# Redesigning a nanobody against a Bradyrhizobium cold shock protein

A loop lysine, with its long hydrocarbon stem and charged tip, marked the binding site on the target, a CspA family cold shock protein from Bradyrhizobium. Beside it lay strands bearing phenylalanines. All structures and binding outcomes here were computed, and none came from an assay.

Target sequence: MLEGTIKTYHGDRAFGFIRPDSGDTDVFFHLKSFSPGVTPEAGTRVCFNLAPDQRSGKRQAVSVRVVANVHSAPVLTRYVRSPRLPR

Starting nanobody: QVQLQESGGGLVQAGGSLRLSCAASGYTSSIIIMAWYRQAPGKEREFVAAIYSDGSTFYADSVKGRFTISRDNAKNTVYLQMNSLKPEDTAVYYCAADTDYYNPNYEYWGQGTQVTVSS

Predicted complex (target, then binder):
Amino acid sequence: MLEGTIKTYHGDRAFGFIRPDSGDTDVFFHLKSFSPGVTPEAGTRVCFNLAPDQRSGKRQAVSVRVVANVHSAPVLTRYVRSPRLPR
Amino acid sequence: QVQLQESGGGLVQAGGSLRLSCAASGYTSSIIIMAWYRQAPGKEREFVAAIYSDGSTFYADSVKGRFTISRDNAKNTVYLQMNSLKPEDTAVYYCAADTDYYNPNYEYWGQGTQVTVSS
Repeated sequence: MLEGTIKTYHGDRAFGFIRPDSGDTDVFFHLKSFSPGVTPEAGTRVCFNLAPDQRSGKRQAVSVRVVANVHSAPVLTRYVRSPRLPR
Repeated sequence: QVQLQESGGGLVQAGGSLRLSCAASGYTSSIIIMAWYRQAPGKEREFVAAIYSDGSTFYADSVKGRFTISRDNAKNTVYLQMNSLKPEDTAVYYCAADTDYYNPNYEYWGQGTQVTVSS
């Protein structure tokens, strides 16, 4: 599966775009290809496949679902227990 | 800025053949896909065939085996060879082009050329 981040979602027309991690151009998806019971939101991390679109001859995202952030670049851990900085 | 100009439309008898051309001009180096659509009177515009810059093709089921899309990269021209034509192929045929693999809405469109298939 490919991974990306939802860039936009147009709820009135039930479609949106995913920015793939590959750096490729934004990928179209329709709500019906998105996980049931979850509303797409900009900034959400997703995984998806690509499939041919019979209406355009292009490819679009299918089987889109929300994922945990397991494929991100290494995350720096910060100490948050107490401030260490002087005033 | 891309301009598309179709040619080759006309009147043809059922069972006959016709070849459409679409010449692209302007800033064409970023075009990665070109396609043919058609629209019959009173109907929605429908996809016919597409060709990618790498030469791969995709066809609507209604035209598979009868129509062939091809491209001459040196001329920035796409062709649609239409064989075994049927009256239901009667439509205005539009050329489309895009710089984007994934957006289903093509950015550039030609003016269309009429194809009429008589029985």

Residues are numbered sequentially along each chain. Each mutant was made by changing the parent, the best binder so far.

1. D98Y/Y106W changed two CDR3 residues. Asp98 had formed a salt bridge with target Lys58, while Tyr106 lay against that lysine and hydrogen-bonded to the backbone of target Ser56. Once these changes were made, the predicted interaction was severely undermined. No reliable pose emerged, perhaps because the lysine lost its charge partner and faced bulkier rings.

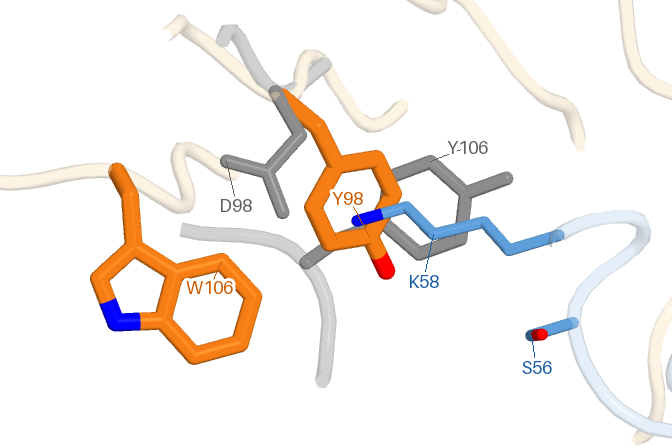
D98Y/Y106W is shown near target Ser56 and Lys58, with old side chains gray, new ones orange and target residues blue. The close-ups each come from a single predicted structure, whose polar contacts are dashed; the text follows the consensus of the predictions, so the two can differ.

2. A50V/F58L/Y102F/N103G spanned CDR2 and CDR3. Ala50 had grazed target Ser56, Phe58 had rested on target Pro52, Gln54 and Gly57, and Tyr102 on target Asp26. The Asn103 backbone had hydrogen-bonded to target Lys58. In predicted binding, the advantage went to the parent by far. The mutant could not be placed confidently, and glycine may have loosened CDR3.

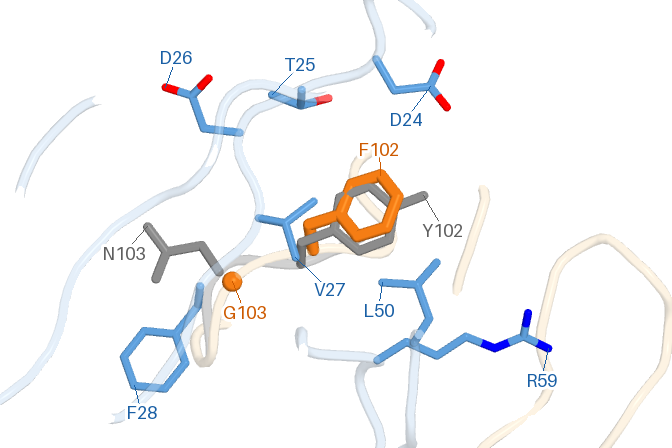
Y102F and N103G are shown near target Thr25, Asp26, Phe28 and Arg59.

3. S56G/Y101F/Y102R/P104E altered lightly engaged positions. Binder Ser56 had made no steady contact, Tyr101 and Pro104 had only brushed the target, and Tyr102 had leaned on target Asp26. As far as predicted binding went, the set was highly beneficial, and this mutant became the parent. In a shifted pose, Phe101 nestled among target Phe28, Lys58, Arg59 and Gln60, while binder Ile32 reached target Phe15 and Phe28. Covering these rings probably outweighed placing Arg102 near the like charge of target Lys32, although no single change could be credited.

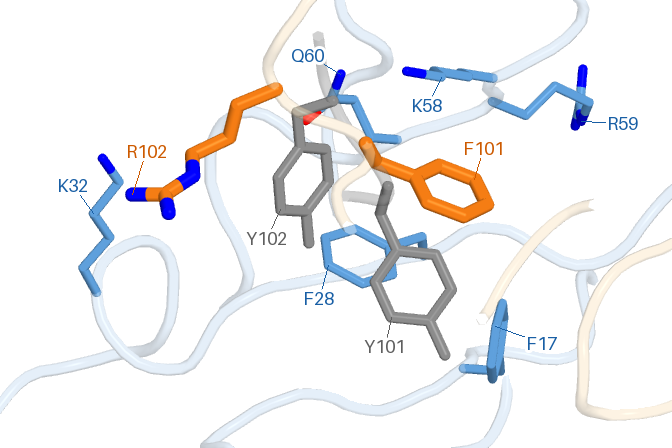
Y101F and Y102R are shown near target Phe28, Lys32 and Lys58, with the old binder laid onto the new pose.

4. S29D/S30K/N103P/Y106L involved CDR1 and CDR3. Ser29 had grazed target Arg13, the Ser30 backbone had hydrogen-bonded to it, and Asn103 and Tyr106 had held the target's lysine loop. With these changes made, the modelled interaction was greatly weakened. No dependable pose remained. Proline may have distorted CDR3, and leucine lacked tyrosine's hydrogen-bonding hydroxyl.

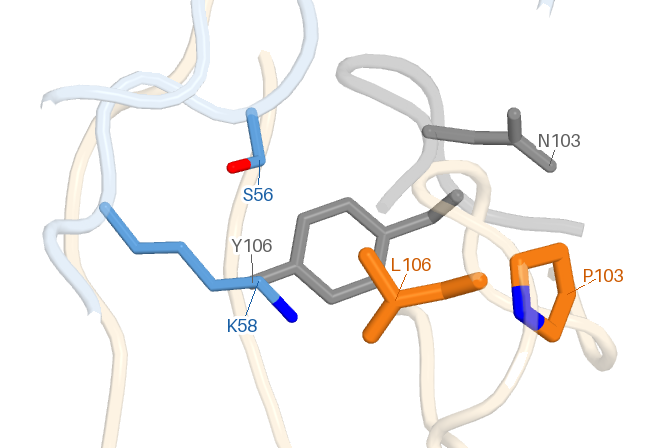
N103P and Y106L are shown beside target Ser56 and Lys58.

5. D54G/T57I/F58S/T99I fell mainly in CDR2. Asp54 had touched target Lys7, Phe17 and Asp26, and Phe58 now lay on target Thr25, Gly57 and Arg59. The Thr57 and Thr99 backbones had bonded to target Thr25 and Arg13, respectively. The computed binding comparison favored the parent. Gly54 scarcely reached the target, Ser58 met only target Gly57, and Ile99 had no steady contact. These losses apparently outweighed gains elsewhere.

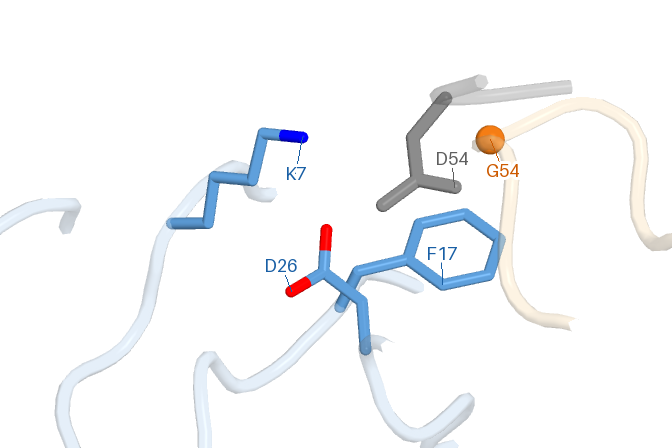
D54G is shown beside target Lys7, Phe17 and Asp26.

6. Y52F/D54G/F58S/T99I combined three of those changes with one at Tyr52, which had touched target Phe17 and Thr25 and hydrogen-bonded to the backbone of target Gly57 and Arg59. For predicted binding, the combination was strongly detrimental. Phe52 still met target rings but lost both bonds, suggesting that the hydroxyl helped fasten CDR2 to the lysine loop.

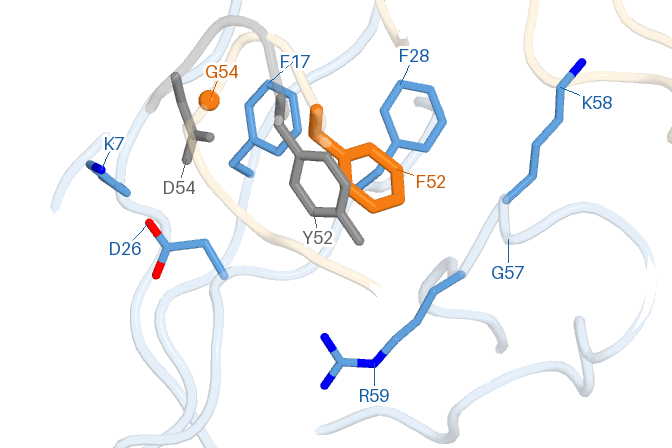
Y52F and D54G are shown near target Lys7, Phe17, Gly57 and Arg59.

7. Y52F/S53Y/F101Y/R102N removed that hydroxyl and added one to Phe101, which sat against target Phe28. Ser53 had skimmed target Phe15 and Phe17, and Arg102 had been near target Lys32. Once the changes were made, the predicted interaction was badly undermined. No pose was trustworthy, possibly because lost hydrogen bonds were compounded by crowding.

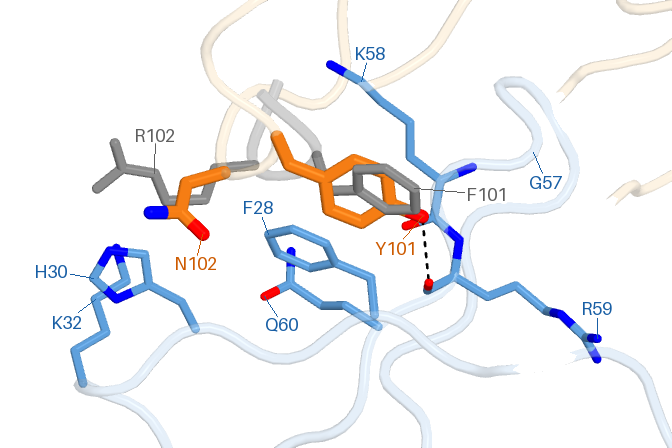
F101Y and R102N are shown near target Phe28, His30, Lys32 and Gln60.

8. Y52R/D100E/F101Q/R102N replaced the interface rings of Tyr52 and Phe101, along with Arg102 and Asp100, whose backbone had bonded to target Lys58. The parent held a large advantage in predicted binding. The mutant found no convincing pose, and its polar replacements probably suited the target's phenylalanines poorly.

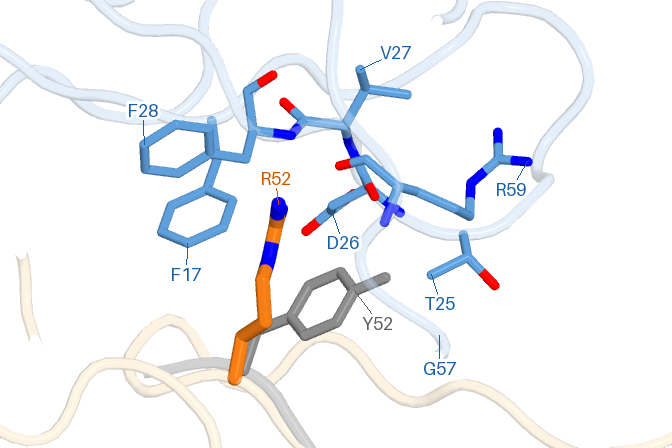
Y52R is overlaid on the parent's pose near target Phe17, Thr25 and Arg59.

9. S53T/Y106M changed a serine at the edge of target Phe15 and Phe17 and the tyrosine bonded to target Ser56. As far as modelled binding went, the pair was very detrimental. Thr53 stayed peripheral, while Met106 kept contact with target Lys58 but let go of Ser56. Losing the tyrosine seemed the likelier cause, although it was not tested alone.

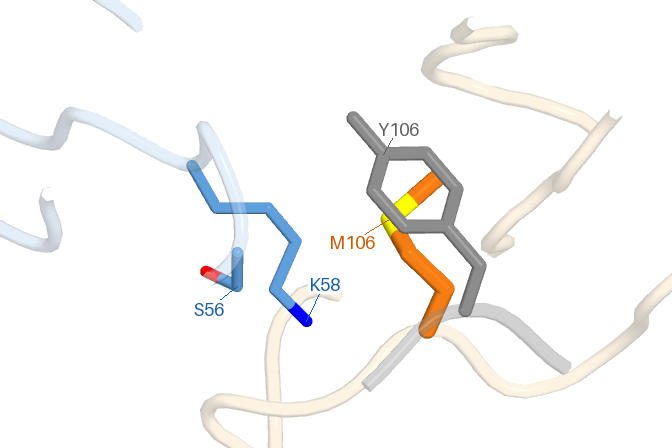
Y106M is shown beside target Ser56 and Lys58.

10. D54S/F58L lay within CDR2. Asp54 had formed a salt bridge with target Lys7 while sitting near the like charge of target Asp26, and Phe58 had covered target Thr25, Gly57 and Arg59. Once these changes were made, the predicted interaction was greatly strengthened, and this mutant became the parent. Ser54 kept the backbone bond to Lys7 and the contact with target Phe17, and now hydrogen-bonded to Asp26. Leu58 retained the ring's partners, and Arg102 gained contact with target Phe28. Trading repulsion for a hydrogen bond plausibly repaid the lost salt bridge, though leucine may also have contributed.

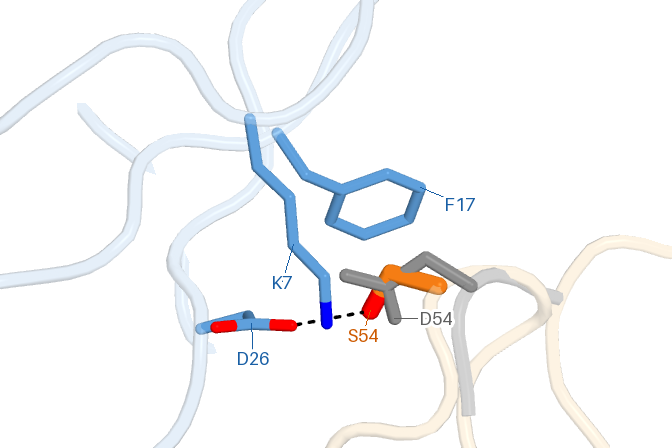
D54S is shown beside target Lys7, Phe17 and Asp26.

11. I33Y/T57Q enlarged Ile33, which had flanked target Lys58, and Thr57, whose backbone had bonded to target Thr25. Predicted binding heavily favored the parent. Tyr33 reached target Phe28, but Asp98 lost its packing against Lys58, and Tyr52 its bond to target Arg59. The new ring may have displaced its neighbors.

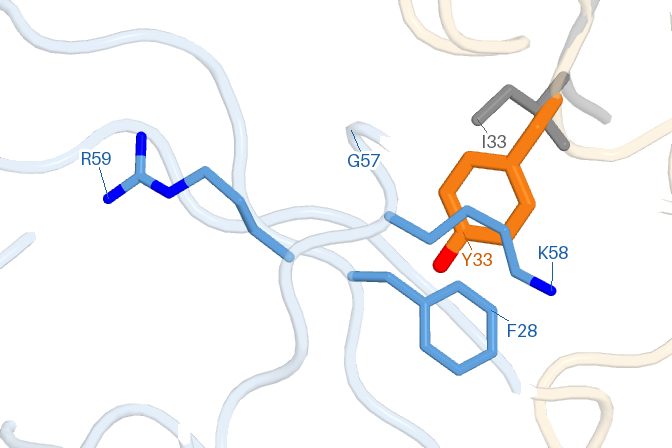
I33Y is shown near target Phe28 and Lys58.

12. I33L/T57I put aliphatic side chains at the same positions, beside target Lys58 and Thr25. For computed binding, the pair was strongly detrimental. Both positions kept their partners, so the contacts did not explain the result.

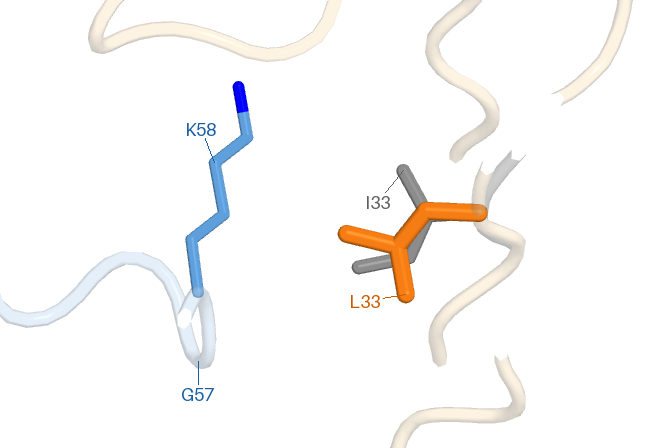
I33L is shown beside target Gly57 and Lys58.

13. Y52L/D98K replaced the tyrosine linking target Phe17 to the lysine loop and the aspartate paired with target Lys58. With both changes made, the predicted interaction was severely weakened. No credible pose remained, and Lys98 would likely have repelled the target lysine just as the tyrosine's bonds were lost.

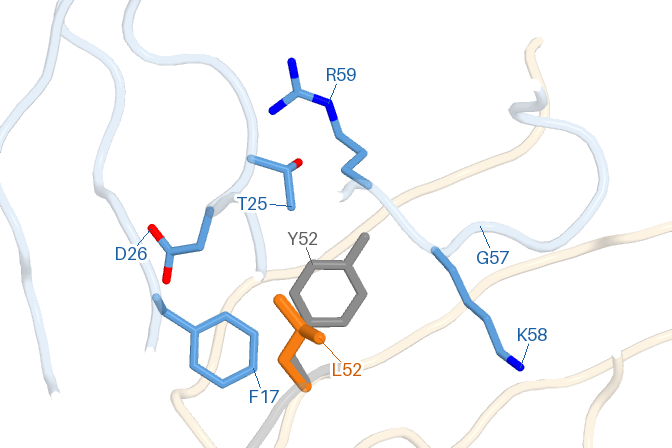
Y52L is overlaid on the parent's pose near target Phe17, Gly57 and Arg59.

14. D100H/R102L removed two CDR3 charges. Asp100 had lightly touched target Phe28 and Lys58, and Arg102 had lain against target Phe28 and His30. The advantage in predicted binding went to the parent. Neither new residue made steady contact, suggesting that arginine's long side chain reached rings that leucine could not.

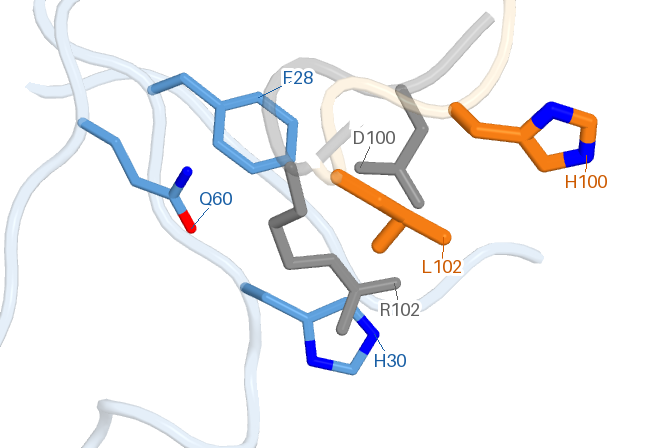
D100H/R102L is shown near target Phe28, His30 and Gln60.

15. I32W/D98R changed the isoleucine on target Phe15 and Phe28 and the charge partner of target Lys58. As far as predicted binding went, this was highly detrimental. The binder could not be placed reliably, and either charge repulsion or tryptophan's bulk could have been responsible.

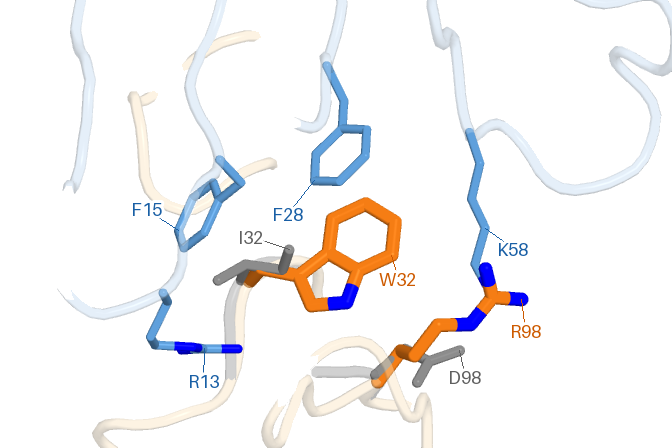
I32W/D98R is overlaid on the parent's pose near target Phe15, Phe28 and Lys58.

16. R102A/N103P altered the arginine on target Phe28 and His30 and the asparagine whose backbone had bonded to target Lys58. Once these changes were made, the modelled interaction was greatly undermined. No reliable pose was found, perhaps because alanine was too short to reach the rings and proline constrained the loop.

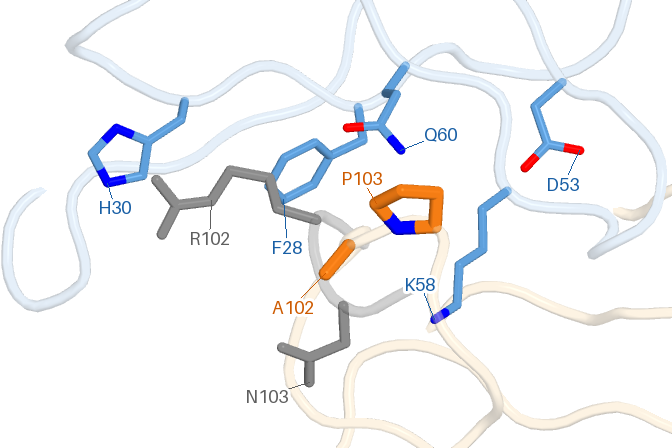
R102A/N103P is overlaid on the parent's pose near target Phe28, His30 and Lys58.

The best design overall was mutant 10, which carried D54S/S56G/F58L/Y101F/Y102R/P104E. It had a confidently modelled interface and was predicted to bind far better than the starting nanobody.

Final sequence: QVQLQESGGGLVQAGGSLRLSCAASGYTSSIIIMAWYRQAPGKEREFVAAIYSSGGTLYADSVKGRFTISRDNAKNTVYLQMNSLKPEDTAVYYCAADTDFRNENYEYWGQGTQVTVSS

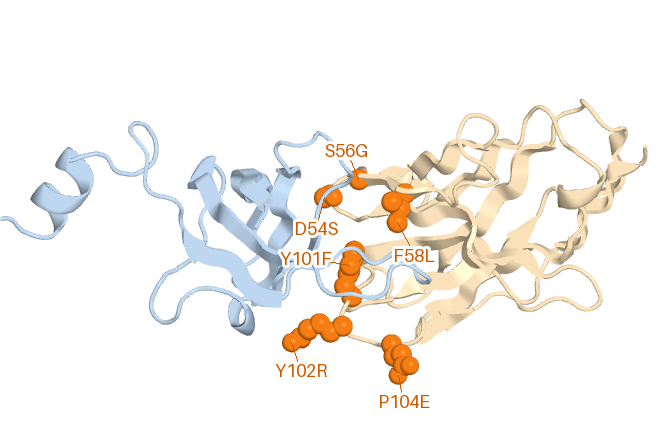
The final complex is shown with the target pale blue, the binder pale orange and side chains differing from the start as orange spheres.

The predictions favored a binder that held the target's lysine loop while covering its phenylalanines. Around target Lys58, this meant an acid at binder position 98, isoleucine at 33, tyrosine at 106 and a backbone hydrogen bond from 103. The aromatic face was best served by binder Ile32, Phe101 and Arg102, with Tyr52 joining that face to the loop. A small, neutral hydrogen-bonding residue suited position 54 beside target Asp26, and leucine sufficed at binder position 58.

The predictions disfavored mutants with a positive charge at 98, proline or glycine at 103, glycine at 54, large rings at 32 or 33, or a replacement for Tyr52 or Tyr106. Because every mutant combined changes, each of these preferences remained an inference.